A minibinder against the UPF0310 protein CWM47_31960

The starting design was a 78-residue minibinder that rested its first and fourth helices against the target, UPF0310 protein CWM47_31960 from Cytophagaceae. All structures and binding outcomes here were computed, and none was checked by experiment.

Target sequence: MAKTTKYFLISASRDHVLKGVEGGFVQAGHGRRDLVSKLSKGDWIVLYSAKDEYEGGKPLQKFTALGQVTDEEPYQPDAAENFKPYRRAVAFQEATETEIRPLLEQLYFMKNTKSWGLYLISGFRELSKADFDVIQAAMK

Starting binder: QRIGGLSEDERHELFDDFADELIDKNFNPSIDDPAERERLFRFFRRFIARKFGEDAASREREVRALFDRFLRLLRENQ

The predicted pose of the binder on its target:
């Protein structure tokens, strides 16, 4: 049976997204293995950033990166410290940072836009292809 | 005082502001785990203190009622 490409929305502050873009990786949920293990080679991800910096950051509310997963399995960085987050290798596309608010009415996963922020709290969710296509097109 | 008199629109705006705080901290609460719910409540009370002052945050009954509304919305949006 052919493997179906999946699409995911992952949240991280913009500064952390940019480190991932520079390093060619993504993390989810403080480096949780179970979350990034849901990603398969060829799956698409888009990164959402509520804030520009992790500590003391200012509101941003933008999609900040997108790319395709390129590895078969999660890996941990070679670090001297005890922090060993799980990551996936990602080929990031050139993309324009894009505000989420103008897109809310077009996104199916935003079933109720009154408290739209609640749909993003998990920091990791699968998207329909239709929702991913809306976001990718806006980020061109 | 002010947290007891919020309109529905003001409450939803408050909850969106709190949601942004949770995302920024990479916090992913499990509402099925009592320890994680209490950890989330402590974050919520601190958020109320920053927004409305310590006197408002000390009104445990009112803060808990507001937090319970947030949890209900969180469940409905999952």
């Amino acid at each position: 049976m052919a493997k179906t490409t999946k699409y995911f929305l992952i949240s991280a502050s913009r500064d952390h997204v940019l480190k991932g873009v520079e390093g060619g990786f993504v993390q989810a949920g403080h480096g949780r293995r179970d979350l990034v293990s849901k990603l398969s080679k060829g799956d698409w991800i888009v990164l959402y950033s509520a804030k520009d910096e992790y500590e003391g950051g200012k509101p941003l509310q933008k999609f900040t990166a997108l790319g395709q997963v390129t590895d078969e399995e999660p890996y941990q960085p070679d670090a001297a410290e005890n922090f060993k987050p799980y990551r996936r290798a990602v080929a990031f596309q050139e993309a324009t940072e894009t505000e989420i608010r103008p897109l809310l009415e077009q996104l199916y996963f935003m079933k109720n836009t009154k408290s739209w922020g609640l749909y993003l709290i998990s920091g990791f969710r699968e998207l329909s292809k239709a929702d991913f296509d809306v976001i990718q097109a806006a980020m061109k | 005082q002010r947290i007891g008199g919020l309109s529905e629109d003001e409450r939803h705006e408050l909850f969106d502001d709190f949601a942004d705080e949770l995302i920024d901290k990479n916090f992913n609460p499990s509402i099925d785990d009592p320890a994680e719910r209490e950890r989330l409540f402590r974050f919520f009370r601190r958020f109320i203190a920053r927004k409305f002052g310590e006197d408002a945050a000390s009104r445990e009954r009112e803060v808990r009622a507001l937090f319970d509304r947030f949890l209900r919305l969180l469940r409905e949006n999952q």

Helix 1 supplied most of the interface. Its Ala19, Leu22 and Ile23 covered a hydrophobic patch formed by target Gly117, Leu118, Leu120 and Ile121. Binder Asp20 hydrogen-bonded to target Gln61, and binder Lys25 formed a salt bridge with target Glu55. From helix 4, Phe70 and Asn77 leaned on target Leu118.

The first mutant carried I23M, and predicted binding was severely impaired. Binder Ile23 had rested against target Leu120, whereas with methionine the binder could not be placed reliably. The site may prefer a compact, branched side chain. The starting design remained the template, the best design so far and the basis for each comparison.

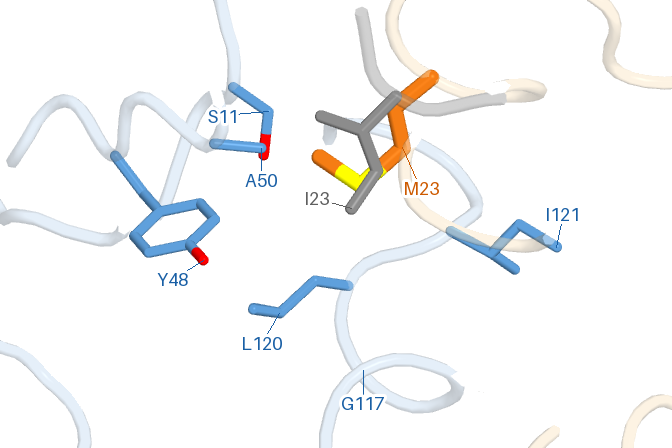
I23M near target Tyr48, Leu120 and Ile121, with the old side chain gray, the new one orange and target residues blue. In every panel, a dashed line is a polar contact in that particular model; the text counts only contacts that most of the models share.

Mutant P29Y gave about the same predicted affinity as the template. The loop proline had only grazed target Ile121, while tyrosine lay against it and hydrogen-bonded to its backbone. Binder Ala19 lost its own contact with that residue, perhaps cancelling the gain, and proline stayed.

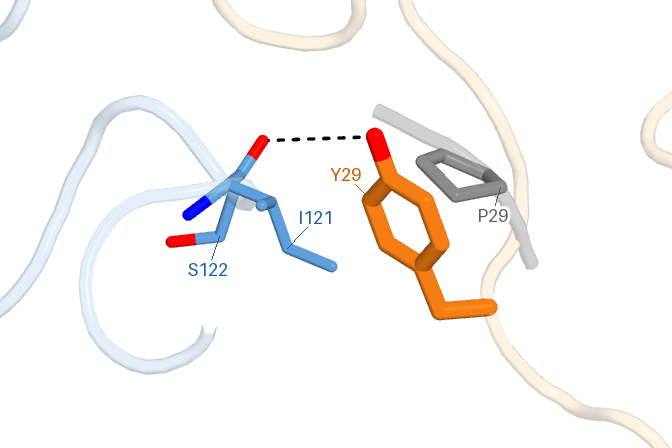
P29Y beside target Ile121 and Ser122.

Applied together, E21D and D24N strongly favored predicted binding. Binder Asp21 formed a salt bridge with target Lys51, which glutamate had scarcely reached. At position 24, aspartate had leaned on target Tyr54; asparagine nestled against target Ser13 and Lys51 and hydrogen-bonded to the backbone of Lys51, Glu53 and Tyr54. An amide can donate hydrogen bonds as well as accept them, which plausibly suited this loop. Credit belonged to the pair, and this mutant became the template.

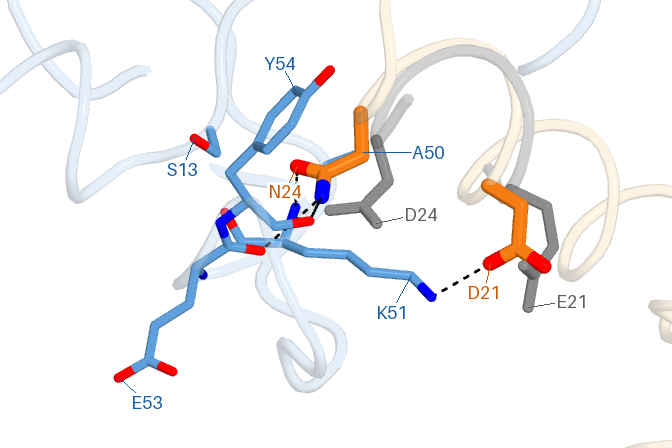
E21D and D24N with target Ser13, Lys51, Glu53 and Tyr54.

Mutant D21W showed a large loss in computed affinity. Tryptophan gave up the salt bridge and merely brushed target Lys51, suggesting that bulk was no replacement for charge.

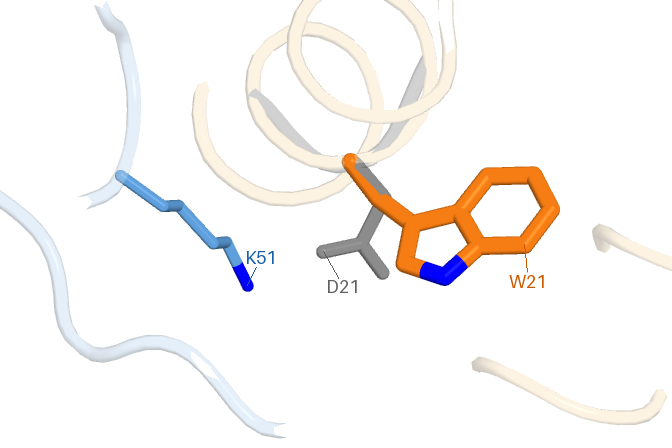
D21W beside target Lys51.

When D21N was introduced, binding was predicted to weaken. Asparagine is about the size of aspartate, but it offered target Lys51 a neutral hydrogen bond in place of the salt bridge. This again pointed to the charge, and the template kept Asp21.

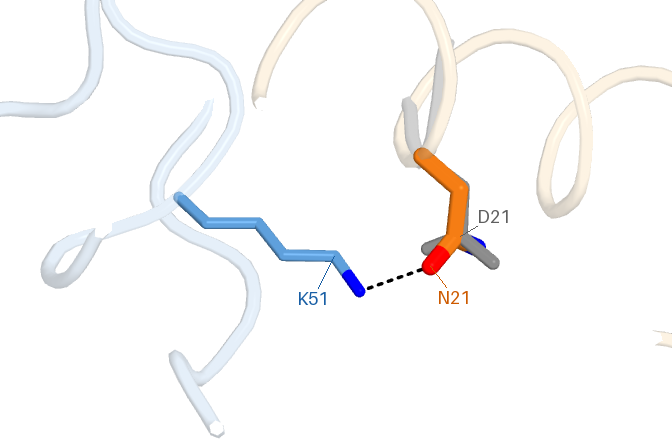
D21N beside target Lys51.

Under I23Q with N24E, modelled binding was greatly impaired. In the template, Ile23 sat among target Tyr48, Ala50, Leu120 and Ile121, but polar glutamine made only glancing contacts. Glutamate bonded to the backbone of target Ser13 and gave up asparagine's bonds to the Lys51 loop. The binder shifted, and its Lys25 lost the salt bridge. Either substitution could have been responsible.

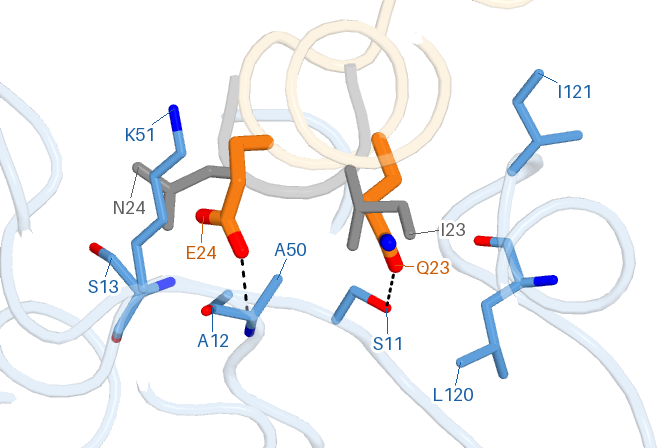
I23Q and N24E near target Ser13, Ala50, Lys51 and Leu120.

The double mutant F27L and F70L left predicted affinity about level. Each leucine behaved like the phenylalanine before it, position 27 skimming target Ile121 and position 70 resting on target Leu118, so the rings seemed dispensable. Other contacts came and went, and the template was unchanged.

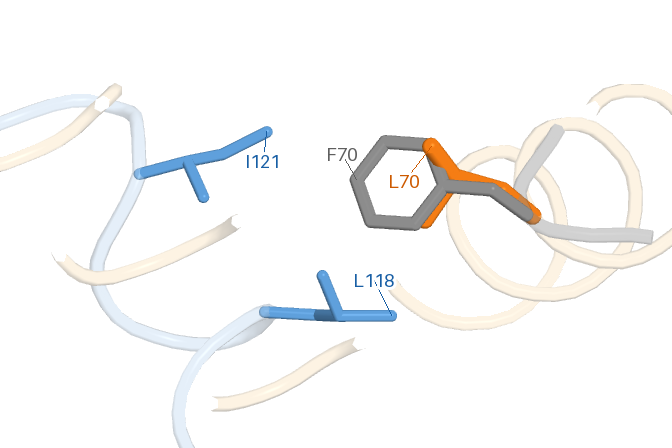
F70L with target Leu118 and Ile121.

Applied to the template, H12Y was roughly neutral for predicted binding. Histidine and tyrosine alike made only marginal contact with target Lys114 and Ser115, and histidine was retained.

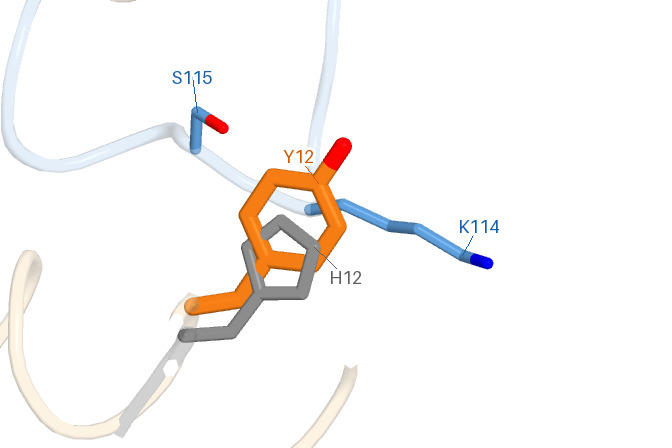
H12Y near target Lys114 and Ser115.

Pairing D20H with N28I brought a large loss in computed affinity. Binder Asp20 had touched target Ala50 and bonded to target Gln61, while histidine found no stable partner. Binder residue 28 left target Ile121 and Ser122 for Asn112 as the pose shifted. With both sites disturbed, the cost of each was unclear.

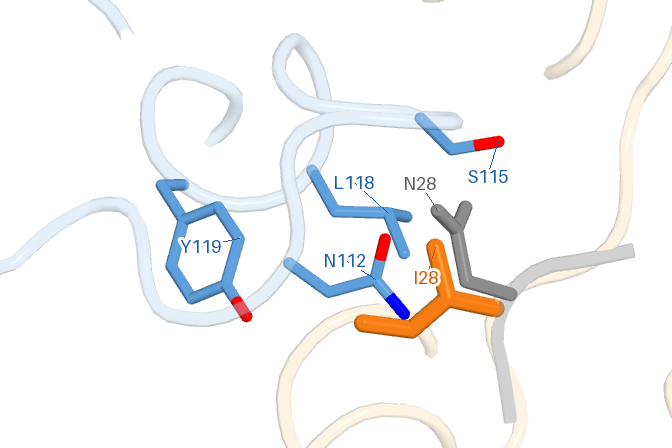
N28I near target Asn112, Ser115 and Leu118, with the old binder overlaid on the new pose.

With N24T introduced, binding was expected to weaken. Threonine touched target Lys51 and Tyr54 but made none of asparagine's backbone hydrogen bonds. Its short side chain probably could not bridge the loop as the amide had.

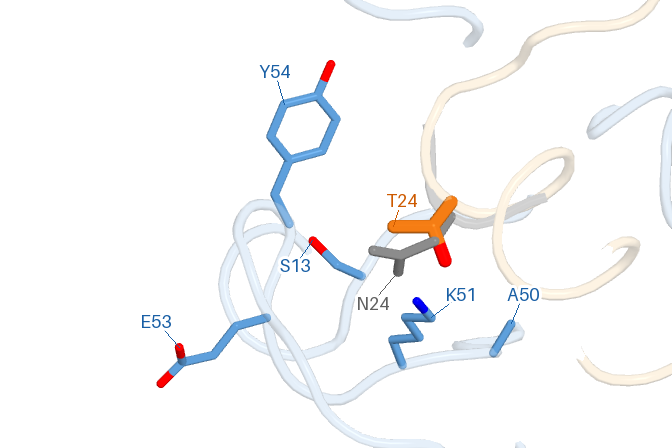
N24T with target Lys51, Glu53 and Tyr54.

Predicted binding under N28I alone was severely impaired. Asparagine had lain against target Ile121 and Ser122, whereas isoleucine met target Asn112, Ser115 and Leu118 in a different pose. This substitution was therefore harmful by itself, leaving the effect of D20H unresolved.

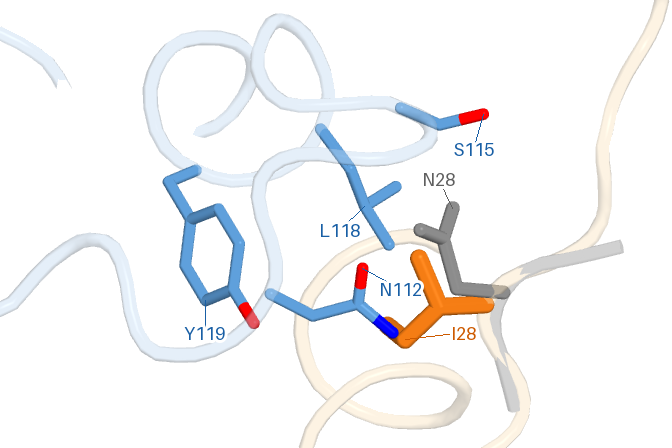
N28I near target Asn112, Ser115 and Leu118, with the old binder superimposed on the new pose.

Combining D16Y with N24T gave a predicted affinity loss. Binder Asp16 had been making only faint contacts, while tyrosine bonded to the backbone of target Lys114 and pressed on Ser115. Threonine again lacked the bonds to the target loop. Since N24T had already fared worse alone, the loss could not be pinned on tyrosine.

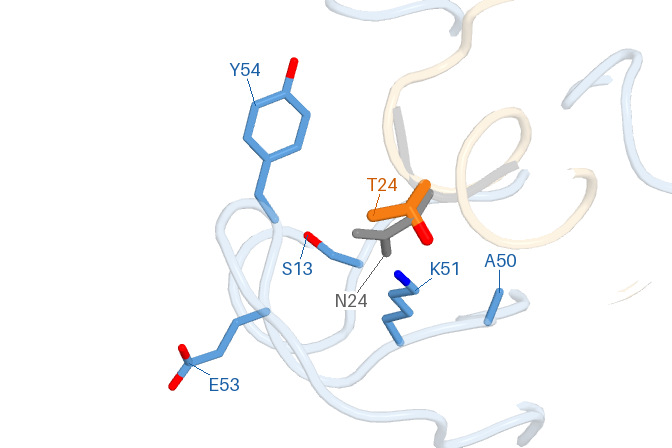
N24T near target Ser13, Lys51 and Tyr54.

Placed in the template, N24L strongly disfavored modelled binding. Leucine lay against target Lys51 and Tyr54, but its side chain cannot form hydrogen bonds. Next door, binder Lys25 lost both its bond to target Tyr54 and its salt bridge. Apparently, filling the space was not enough.

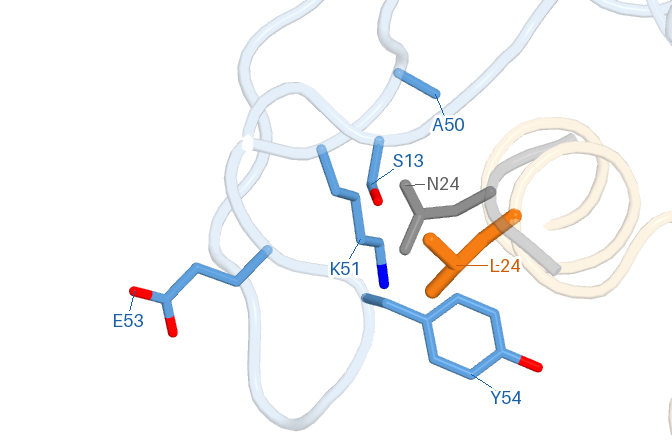
N24L with target Lys51, Glu53 and Tyr54.

Mutant N28L showed a loss in computed affinity. Leucine hardly reached target Ile121 and Ser122, where asparagine had fitted, and binder Leu22 also slipped off target Ile121. As with isoleucine, a hydrophobic side chain seemed ill suited to this loop position.

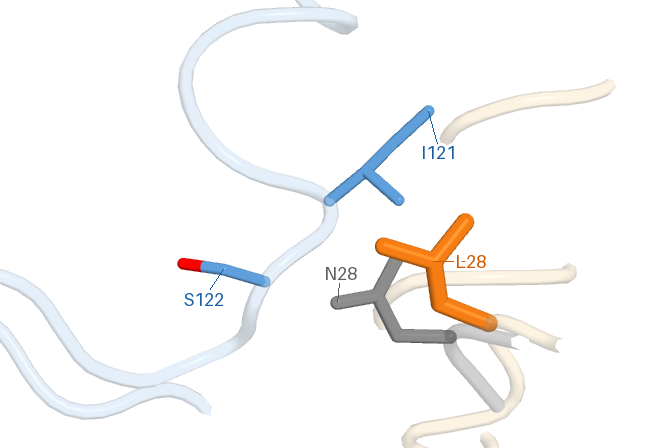
N28L beside target Ile121 and Ser122.

When D16N was introduced, binding was predicted to improve. Where aspartate had made fleeting contact, asparagine hydrogen-bonded to the backbone of target Lys114, Trp116 and Gly117 and settled against Ser115 and Trp116. Binder His12 gained a bond to target Ser115, although binder Asn24 lost its bond to target Lys51. The amide probably helped by donating to backbone carbonyls, which a carboxylate cannot do. This mutant became the template.

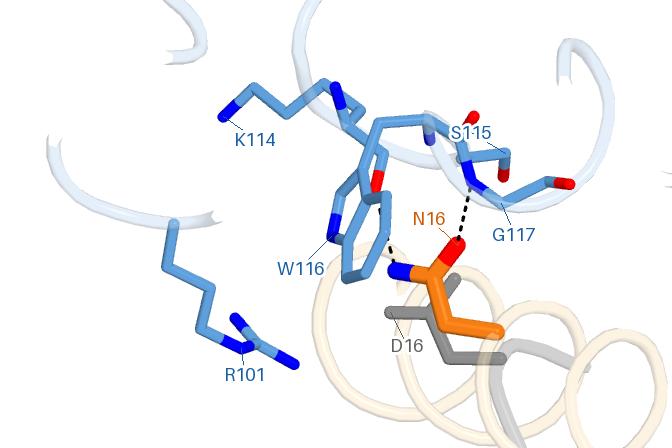
D16N with target Lys114, Ser115, Trp116 and Gly117.

Under A19E, predicted binding was greatly impaired. Alanine had fitted against target Gly117 and Ile121. Glutamate made new hydrogen bonds with target Ile121 and Ser122 and a salt bridge with Arg125, but the binder shifted. Its His12 lost the bond to target Ser115, and its Asn16 the bond to target Lys114. The larger side chain likely won its contacts by unseating the helix.

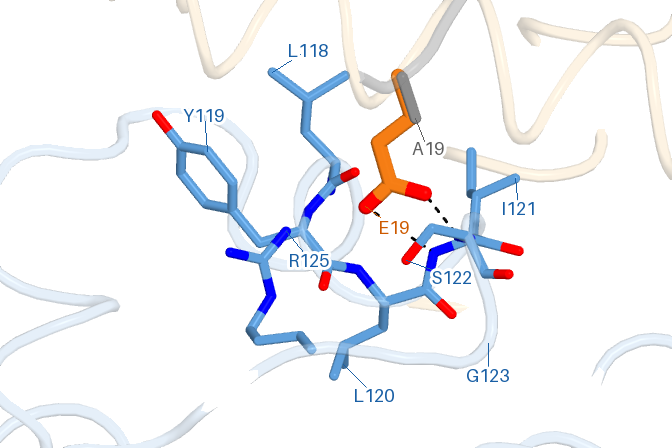
A19E near target Ile121, Ser122 and Arg125, with the old binder overlaid on the new pose.

Mutant N77A produced a predicted affinity gain and was kept. On helix 4, asparagine had touched and hydrogen-bonded to target Tyr119. Alanine gave up that bond and contacted both target Leu118 and Tyr119, while binder Leu73 lost touch with target Leu118. A methyl group may have suited this hydrophobic surface better than a polar amide.

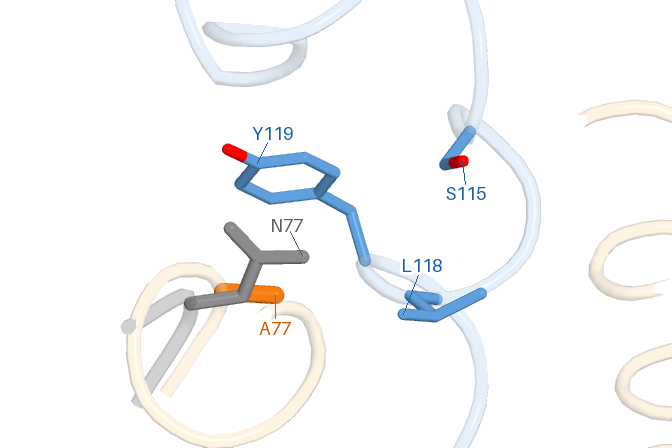
N77A with target Leu118 and Tyr119.

That mutant was the best design overall, carrying D16N, E21D, D24N and N77A. It was predicted to bind far better than the starting design, and its interface was modelled with confidence.

Final binder: QRIGGLSEDERHELFNDFADDLINKNFNPSIDDPAERERLFRFFRRFIARKFGEDAASREREVRALFDRFLRLLREAQ

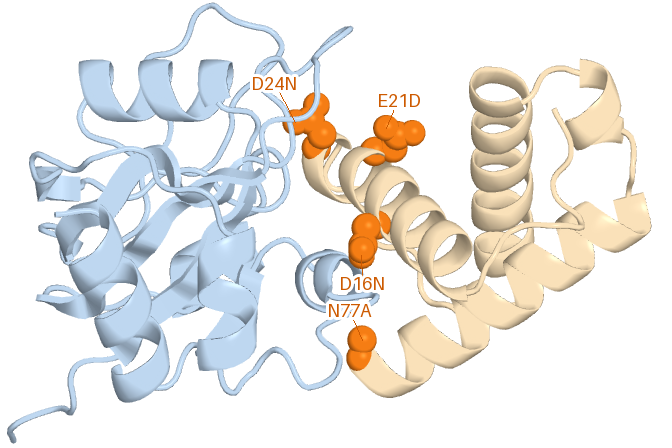
The final complex, with the target pale blue, the binder pale orange and side chains that differ from the start as orange spheres.

What, then, did this target want? The predictions favored a hydrophobic center on helix 1, with small Ala19, branched Ile23 and neighboring Leu22 gathered around target Ile121. On either side they favored asparagine, at binder positions 16 and 24, to hydrogen-bond with the target's backbone, along with aspartate at 21 to pair with target Lys51. Binder Asp20 and Lys25 added polar contacts, though neither was tested alone. Asparagine was preferred at loop position 28, while helix 4 met target Leu118 with alanine at 77 and tolerated phenylalanine or leucine at 70.

The predictions argued against glutamate at 19, methionine at 23, losing the charge at 21 or the amide at 24, and hydrophobic replacements at 28. They also warned against new contacts that came with a displaced binder, since every mutant that moved the pose fared far worse.